# Reading an antibody interface, one substitution at a time

How does an antibody grip a surface that is both oily and charged? The site on our target, a DUF6894 domain-containing protein from Rhizobium rosettiformans, mixes nonpolar side chains with acidic and basic ones across helix, strand and loop. Covering the first kind releases water favorably, while burying the second carries a cost.

Target sequence: MFYFDIRTEVCTIPDVEGIFMPTADHAIREAQLAARDMVIEAIMRETAIDGTTIEVRDEAGNIVEAVPLTSVIKFGHPHSASGT

Starting antibody Fv: VH: QVQLQESGPGLVKPSETLSLTCAVSGYSIINIHYSGWIRQPPGKGLEWIGSISLDGYTYYNPSLKSRVTISVDTSKNQFSLKLSSVTAADTAVYYCAGGLFFRRGGWNWGQGTLVTVSS VL: QSVLTQPPSVSAAPGQKVTISCSGSSSNIEDDPVSWYQQLPGTAPKLLIYDDNKRPSGIPDRFSGSKSGTSATLGITGLQTGDEADYYCGTRDFRFIIVFGGGTKLEIK

Predicted starting complex, target first:
């Protein structure tokens, strides 16, 4: 059983239900997918992507991974020398 | 377990505003990523009306967008629907629903309340 | 009318298996999570399946979901008379607009 807490700039919103996942790796991938969904939503709404982070927690209360929204974005190397 | 309960008038006159409230219990409303409204005309299928996300952004069914307002009152653990300028076509069972973050695509539904639009 | 297409009805005998299809498009089912709801007569819809194939707590494993391309399927095995209900698929499109199928009436004969 894993829990997916949402940490924002002002608070952490606990996941009180949890979801069964076979392994921590499955739970981390689900957190990355949820973060991707949040980023897509922010882009569609033309809103800023903030420091929101999904914290994957096990039954013992240990944080097994933290997934910032920005961590699911891959940026290419911009061509800054050629005429920005 | 999240529990959702609709309340409001069961009868609304044509051209007036339909106004419903959903009381959330078992969770704080801030633990629900999407809070939404769906309706079902008698003997017919489901129609999504709209939702409000955790951060207050609203999504509305394009066919209803000009007449719909969804809002949240976190201090009362409630969210609401206003549908303006109603006609007989707005007669339906109205459901409130909550979408949890990691139940992707899933909604937990209230009991529903029938709203009849009639003179 | 419905954005998602479901058969109007299916029927089967107790103990049998049935599948209910839900056809959509690349703008919804293909890229977005699919859910399934059971609506018993006179009651609110109940979540059976979320995220294509996952069951919430309390839903027996005789209910299953799958997705391939632009189509989703609800499977029900070991049919019981209490399974007689309307079944709806739901998803969101690329604009985060929620869409439903027209519903499928399951009759147990």
């Amino acid at each position: 059983m894993f829990y997916f807490d949402i940490r924002t700039e002002v608070c952490t919103i606990p996941d009180v239900e949890g979801i069964f996942m076979p392994t921590a790796d499955h739970a981390i991938r689900e957190a990355q997918l949820a973060a991707r969904d949040m980023v897509i939503e922010a882009i569609m709404r033309e809103t800023a992507i903030d420091g929101t982070t999904i914290e994957v927690r096990d039954e013992a209360g240990n944080i097994v991974e933290a997934v910032p929204l920005t961590s699911v974005i891959k940026f290419g190397h911009p061509h800054s020398a050629s005429g920005t | 377990q999240v529990q959702l309960q609709e309340s409001g008038p069961g009868l609304v006159k044509p051209s007036e505003t339909l106004s419903l409230t959903c009381a959330v219990s078992g969770y704080s409303i801030i633990n629900i990523h999407y809070s939404g409204w769906i309706r079902q005309p008698p003997g017919k299928g489901l129609e999504w009306i709209g939702s409000i996300s955790l951060d207050g952004y609203t999504y509305y069914n394009p066919s209803l967008k000009s007449r719909v307002t969804i809002s949240v009152d976190t201090s009362k653990n409630q969210f609401s629907l206003k549908l303006s300028s109603v006609t007989a076509a707005d007669t339906a069972v109205y459901y409130c629903a909550g979408g949890l973050f990691f139940r992707r695509g899933g909604w937990n539904w209230g009991q529903g309340t029938l709203v009849t639009v009639s003179s | 009318q419905s954005v998602l297409t479901q058969p109007p009805s299916v029927s089967a005998a107790p103990g049998q298996k049935v599948t209910i299809s839900c056809s959509g498009s690349s703008s919804n089912i293909e890229d977005d999570p699919v859910s399934w709801y059971q609506q018993l007569p006179g009651t609110a819809p109940k979540l059976l399946i979320y995220d294509d194939n996952k069951r919430p707590s309390g839903i027996p494993d005789r209910f299953s979901g799958s997705k391939s391309g632009t189509s989703a399927t609800l499977g029900i095995t070991g049919l019981q008379t209490g399974d007689e209900a309307d079944y709806y698929c739901g998803t969101r499109d690329f604009r985060f607009i929620i869409v439903f199928g027209g519903g499928t009436k399951l009759e147990i004969k």

All structures and outcomes here are computed, so real binding may differ. Numbering runs sequentially along each chain, without an antibody numbering scheme. Binder residues are marked VH or VL, and unmarked residues are the target's. Each mutant is made from, and compared with, the best design so far.

## 1. VH p.Phe101Ser

Problem: VH Phe101, in CDR-H3, packs against the target's Ile6 and Met38. Consider a small, polar serine here. Does it raise, lower or preserve predicted binding?

Solution: It roughly preserves it, and we keep the starting design. Serine only grazes those residues, so the ring's packing appears dispensable in this setting.

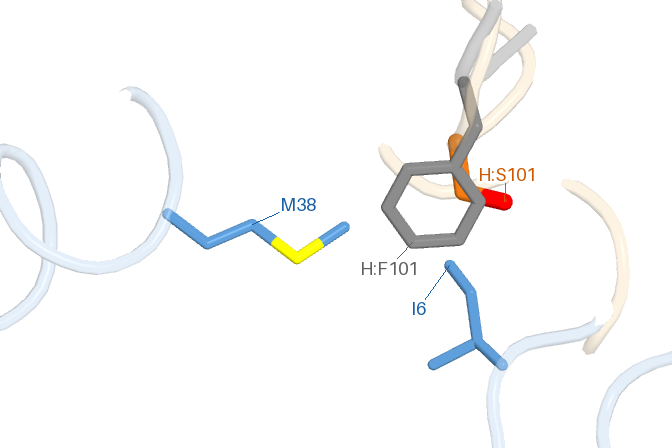
VH p.Phe101Ser beside Ile6 and Met38, with the old side chain gray, the new one orange and target residues blue. In every panel, a dashed line is a polar contact in that particular model; only those that persist from model to model count as bonds in the text.

## 2. VH p.Tyr57Asp

Problem: VH Tyr57, in CDR-H2, lies against the target's Arg45. Following substitution with aspartate, how does the mutant compare with the best design so far?

Solution: It is predicted to bind far worse, and no reliable pose emerges. Opposite charges look attractive, but a short carboxylate probably cannot replace the broad face that a ring offers arginine.

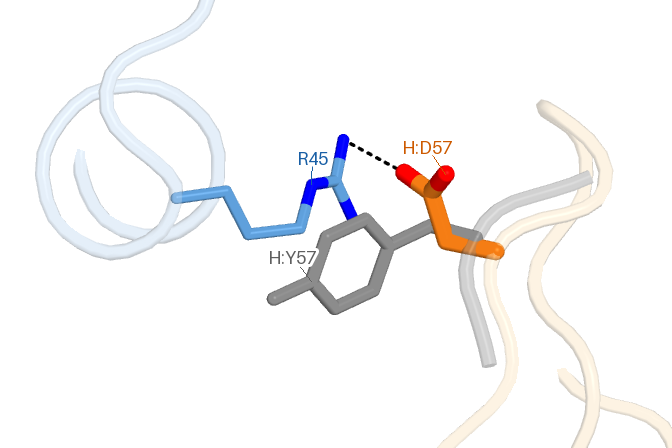
VH p.Tyr57Asp with target Arg45.

## 3. VH p.Tyr57Arg

Problem: Now the same tyrosine, resting on Arg45, becomes arginine. Which bin does this mutant belong in: stronger binder, weaker binder or no change?

Solution: Weaker binder, by prediction, again with an uncertain pose. Like charges may repel, but since both charges fare poorly, the lost aromatic ring is the simpler explanation.

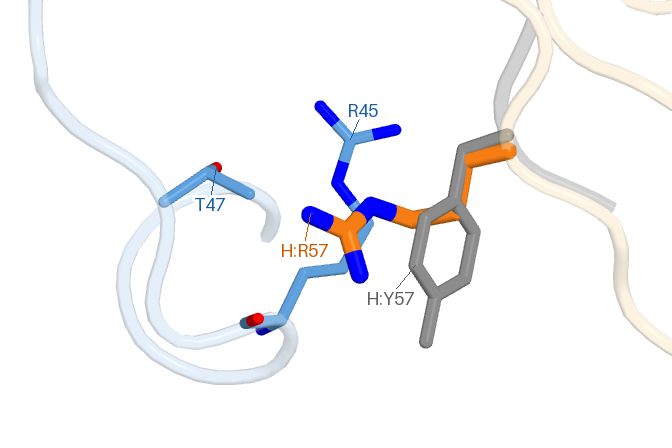
VH p.Tyr57Arg laid onto the earlier design's pose, with target Arg45 and Thr47.

## 4. VH p.Phe102Ala

Problem: VH Phe102, in CDR-H3, nestles among the target's Phe4, Ile19, Ala34 and Ile54. Would you expect alanine to loosen the binder's hold?

Solution: Yes, the modelled hold loosens. Alanine packs only against Phe4, and its methyl group presumably leaves much of this hydrophobic pocket empty.

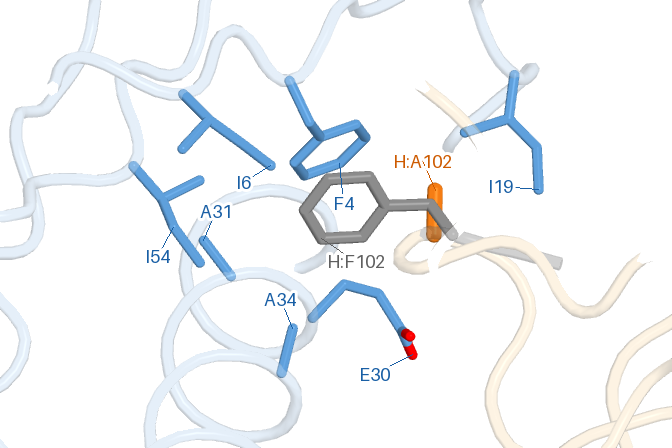
VH p.Phe102Ala amid target residues including Phe4, Ile19, Ala34 and Ile54.

## 5. VL p.Phe96Gly

Problem: VL Phe96, in CDR-L3, covers Ile40, Glu41 and Met44 on a target helix. Does glycine improve complementarity at the interface?

Solution: No, predicted binding worsens, and the binder cannot be placed with confidence. Glycine probably uncovers a largely nonpolar patch and may also make the loop floppier.

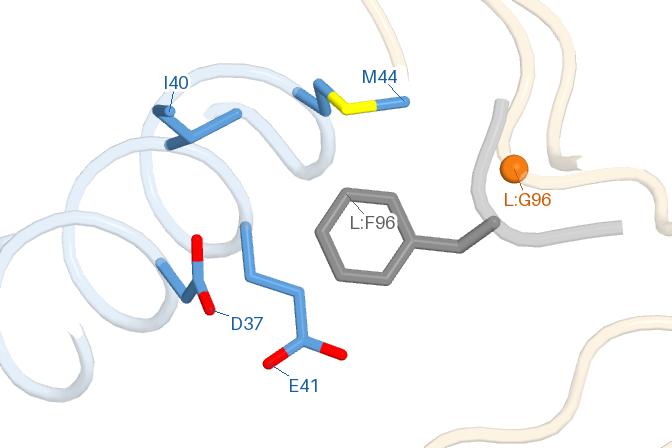
VL p.Phe96Gly with target Asp37, Ile40, Glu41 and Met44.

## 6. VH p.Ser53His

Problem: VH Ser53, in CDR-H2, just brushes the target's Glu41 and Arg45. Does a histidine mutant bind more tightly than the best design so far?

Solution: Yes, it is predicted to bind more tightly, and we carry it forward. Histidine touches the same residues just as lightly, so contacts do not explain the gain. Its larger ring might help support the loop.

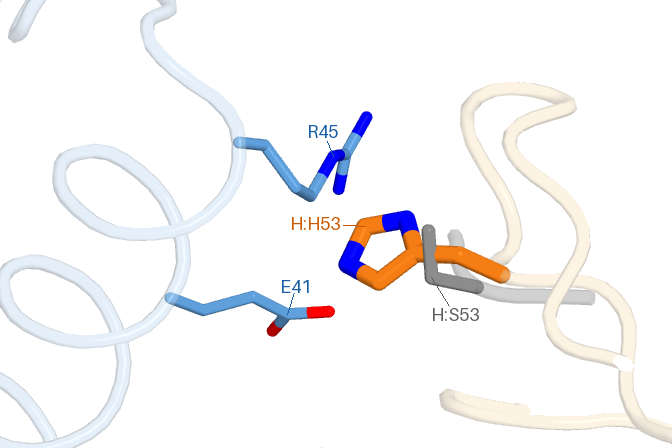
VH p.Ser53His near target Glu41 and Arg45.

## 7. VL p.Phe94Arg

Problem: VL Phe94, in CDR-L3, has no lasting contact with the target. Consider arginine here. Does predicted binding rise, fall or hold?

Solution: It falls sharply, and no dependable pose is found. There was no steady contact to lose, so the cause is unclear and may involve the surrounding loops in this particular design.

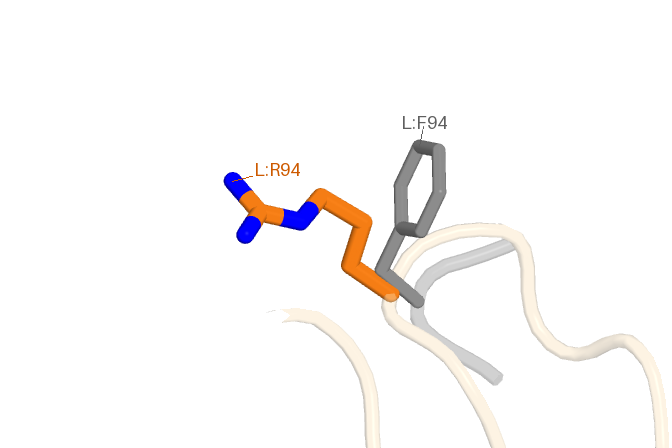
VL p.Phe94Arg, with no target residue close enough to draw.

## 8. VH p.Asp55Leu

Problem: VH Asp55, in CDR-H2, forms a salt bridge with the target's Arg45. With leucine in its place, how does the mutant compare?

Solution: Its computed binding is far worse, and its placement is uncertain. Leucine is similar in shape but uncharged, so it probably deprives Arg45 of an important partner.

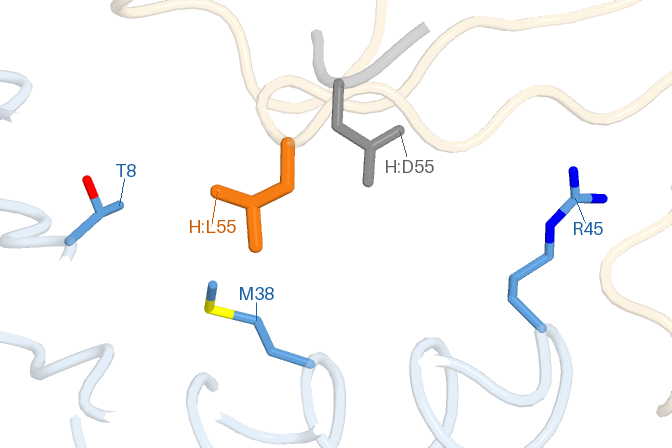
VH p.Asp55Leu with target Thr8, Met38 and Arg45.

## 9. VH p.Thr58Asp

Problem: VH Thr58, in CDR-H2, makes no steady contact with the target. Sort the aspartate mutant: stronger, weaker or unchanged?

Solution: Much weaker, the prediction says, with no trustworthy pose. Contacts offer no explanation, though the substitution might disturb its neighbors VH Tyr57 and VH Tyr59, which both touch the target.

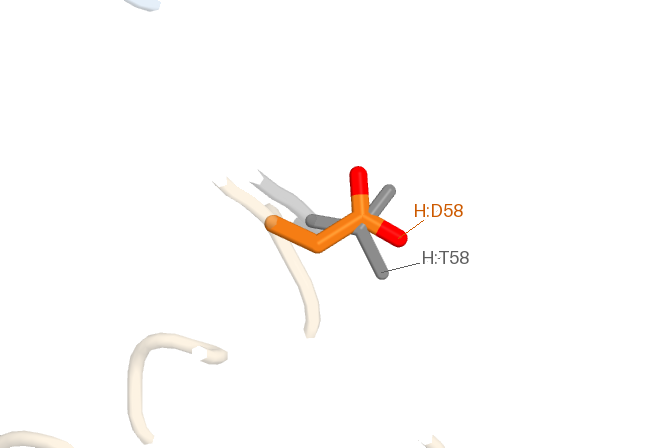
VH p.Thr58Asp, with no target residue close enough to draw.

## 10. VH p.Phe101Gly

Problem: We return to VH Phe101, packed against Ile6 and Met38. Would you expect glycine to loosen the hold?

Solution: Yes, it is predicted to loosen. Glycine makes no lasting contact. VH His33 now packs against Ile6, but VH Tyr59 leaves Met44 and VH Arg104 loses its salt bridge to Asp37. Since serine was tolerated, albeit in the starting design, glycine's flexibility may matter more than the missing ring.

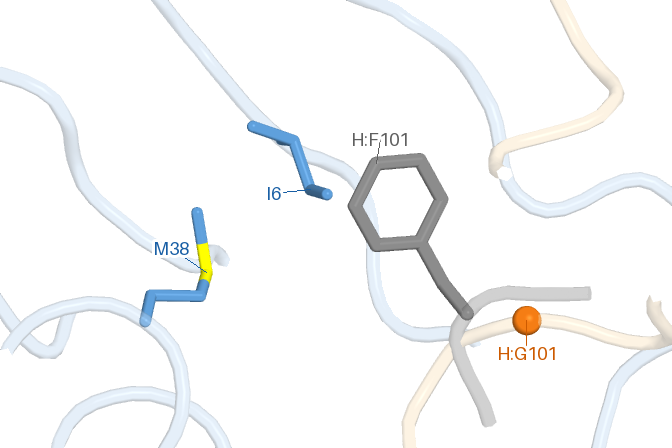
VH p.Phe101Gly with target Ile6 and Met38.

## 11. VH p.Gly99Ala

Problem: VH Gly99, at the base of CDR-H3, has no steady target contact. Does alanine improve the fit to the target?

Solution: Yes, predicted binding improves, and the substitution joins VH p.Ser53His. Alanine makes no steady contact either, and VH Phe102 even loses its packing against Ile19. The gain is probably indirect: a methyl group restricts the backbone and may favor the loop's bound shape.

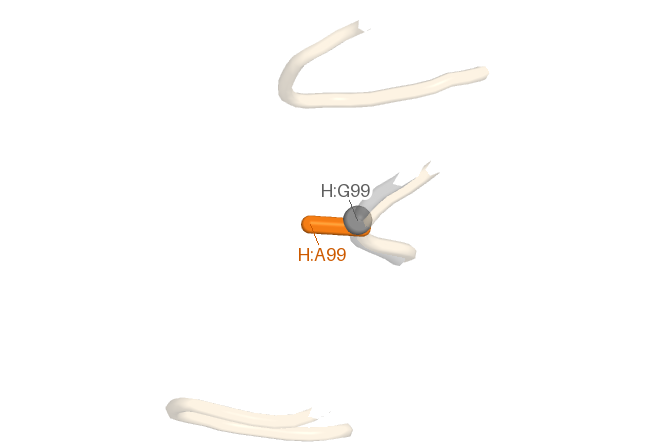
VH p.Gly99Ala, with no target residue close enough to draw.

## 12. VH p.Leu100Asn

Problem: VH Leu100, next along CDR-H3, grazes the target's Glu17. Does an asparagine mutant bind more tightly than the best design so far?

Solution: Yes, according to the prediction, and we keep this substitution too. Asparagine has no lasting target contact. Elsewhere VH His33 gains packing against Ile6, while VH Asn31 leaves Ile13. The loops may settle more favorably, though this exchange does not establish why.

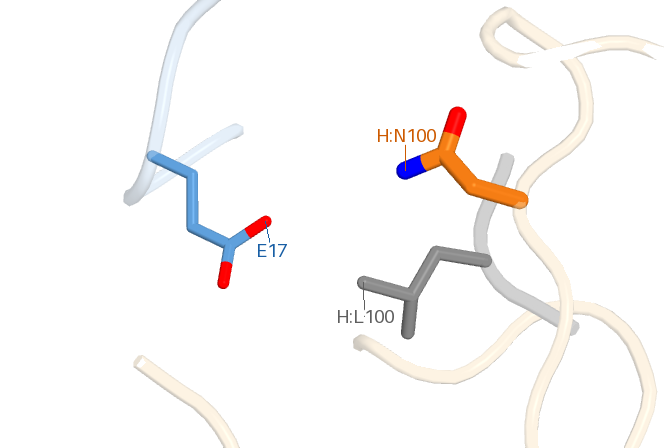
VH p.Leu100Asn near target Glu17.

## 13. VH p.Arg104Gly

Problem: VH Arg104, in CDR-H3, forms a salt bridge with the target's Asp37. Consider glycine. Does it raise, lower or preserve predicted binding?

Solution: It lowers it greatly. The bridge disappears, along with VH Tyr27's hydrogen bond to Glu17, and VH Phe102 shifts from Ile6 toward Ile19. Both the lost charge pair and a more flexible loop could contribute.

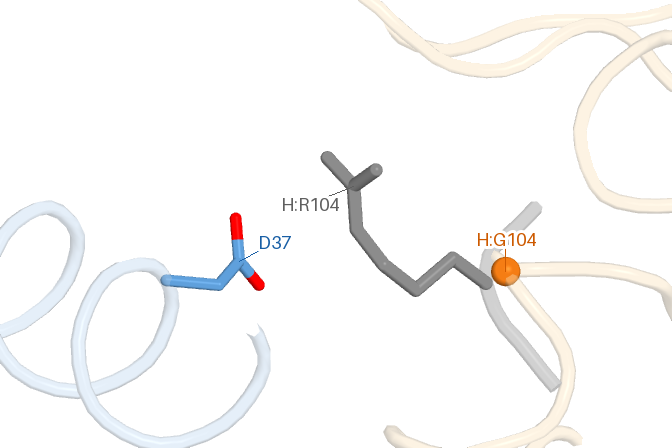
VH p.Arg104Gly with target Asp37.

## 14. VH p.Ile30Ser

Problem: VH Ile30, in CDR-H1, packs against Ile13 in a target loop. Following substitution with serine, how does the mutant compare?

Solution: It is predicted to bind comparably, so isoleucine stays. Serine scarcely reaches Ile13. That contact probably contributes little, perhaps because VH Leu54 also covers Ile13.

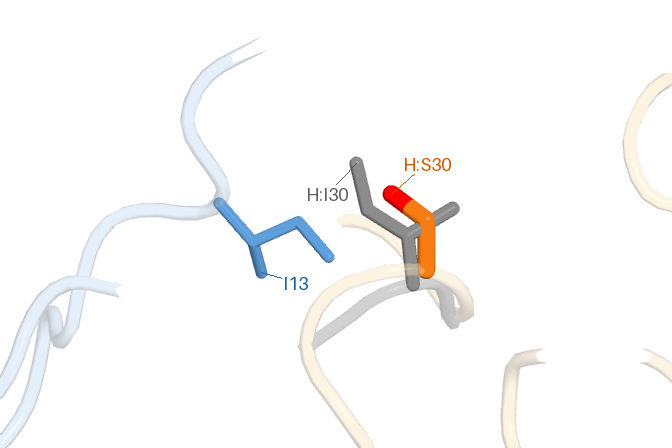
VH p.Ile30Ser with target Ile13.

## 15. VL p.Phe94Arg

Problem: In the best design so far, VL Phe94 lightly touches the target's Met44. We try arginine again: stronger binder, weaker binder or no change?

Solution: Essentially no predicted change, and phenylalanine stays. Arginine also brushes Met44, while VL Arg92 loses its salt bridge to Asp37. This substitution was very costly before VH Ala99 and VH Asn100 arrived, so its effect appears to depend on the surrounding design.

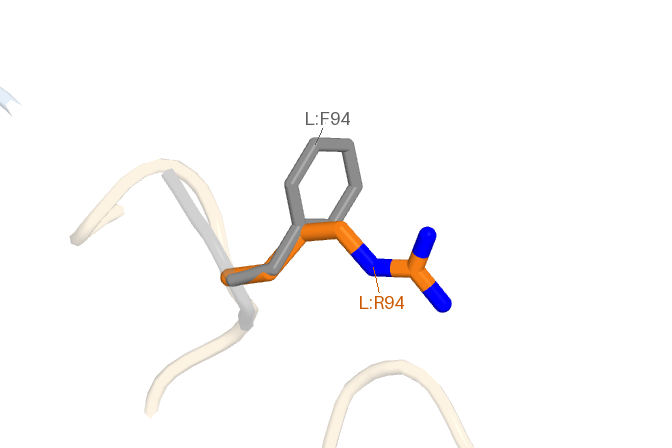
VL p.Phe94Arg, with no target residue close enough to draw.

## 16. VH p.Phe102Lys

Problem: VH Phe102 now sits among the target's Phe4, Ile6, Ala34 and Ile54. Would you expect lysine to loosen the hold?

Solution: Yes, the computed hold loosens. Lysine packs against Phe4, Asp15 and Ile19, forms salt bridges with Asp15 and Glu17, and hydrogen-bonds to the Gly18 backbone. VH Phe101 picks up Phe4 and Ala34, but the links from VH Tyr27 to Glu17, VH His33 to Ile6 and VL Arg92 to Asp37 vanish. As with alanine, losing the pocket's ring seems decisive, and new polar contacts do not compensate.

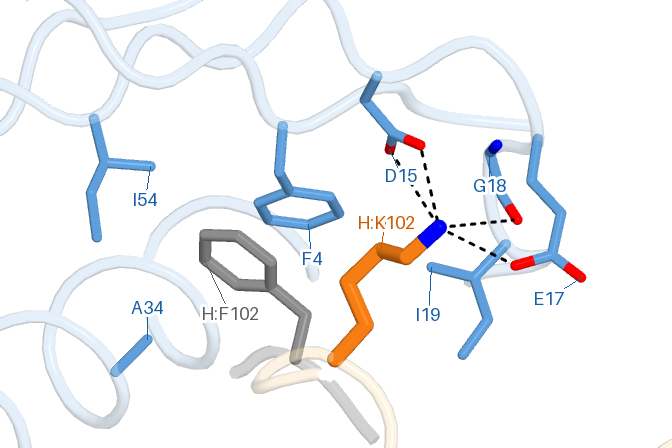
VH p.Phe102Lys with target residues including Phe4, Asp15, Glu17, Gly18 and Ile19.

## 17. VH p.Tyr57Arg

Problem: VH Tyr57 still rests on the target's Arg45. Does arginine improve complementarity in the present design?

Solution: No, predicted binding is far worse. The new arginine packs against Arg45 and hydrogen-bonds to Thr47. The VH Thr58 backbone gains a hydrogen bond to Arg45, and VH Tyr59 moves its packing from Met44 to Arg45. However, VH Asp55 loses its salt bridge. The tyrosine ring may help hold Arg45 in place for that pairing.

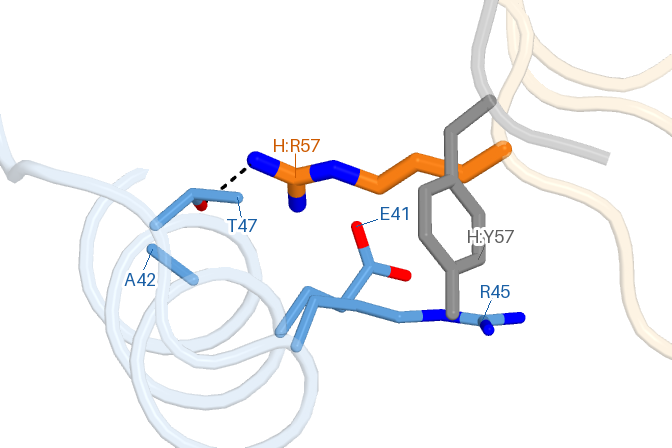
VH p.Tyr57Arg with target Glu41, Ala42, Arg45 and Thr47.

## What this target wants

The best design overall carries VH p.Ser53His/p.Gly99Ala/p.Leu100Asn. It has a confidently modelled interface and is predicted to bind far better than the start.

Final sequence: VH: QVQLQESGPGLVKPSETLSLTCAVSGYSIINIHYSGWIRQPPGKGLEWIGSIHLDGYTYYNPSLKSRVTISVDTSKNQFSLKLSSVTAADTAVYYCAGANFFRRGGWNWGQGTLVTVSS VL: QSVLTQPPSVSAAPGQKVTISCSGSSSNIEDDPVSWYQQLPGTAPKLLIYDDNKRPSGIPDRFSGSKSGTSATLGITGLQTGDEADYYCGTRDFRFIIVFGGGTKLEIK

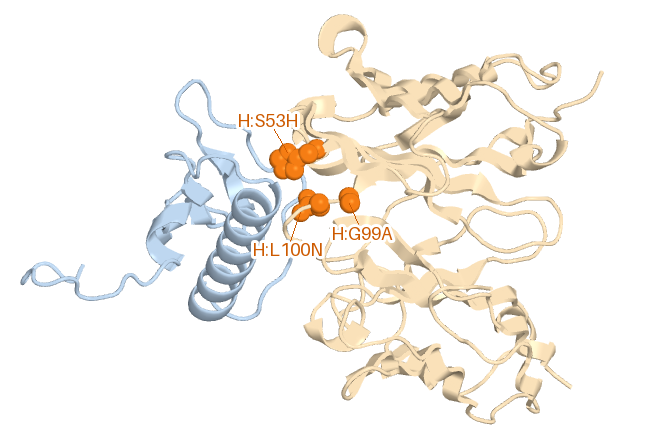
The final complex, with the target pale blue, the binder pale orange and side chains that differ from the start as orange spheres.

The predictions favor aromatic rings at VH 102, in the pocket around Phe4, Ala34 and Ile54; at VL 96, over Ile40 and Met44; and at VH 57, against Arg45. They also favor an acid at VH 55 for Arg45 and an arginine at VH 104 for Asp37.

The final model shows further support, untested by substitution: VH Tyr27 and VH Arg103 engage Glu17, VH Tyr34 and VH Tyr59 hydrogen-bond to Glu41, and VL Lys54 pairs with Glu30.

Behind these contacts, the predictions favor VH His53, VH Ala99 and VH Asn100, which barely meet the target, if at all, and may work by shaping the loops. Serine is tolerated at VH 30 and, in the starting design, at VH 101, while tolerance of arginine at VL 94 depends on context. The changes to avoid, on these predictions, are shrinking or charging the key aromatics, removing the charges at VH 55 and VH 104, and placing glycine at VH 101 or aspartate at VH 58.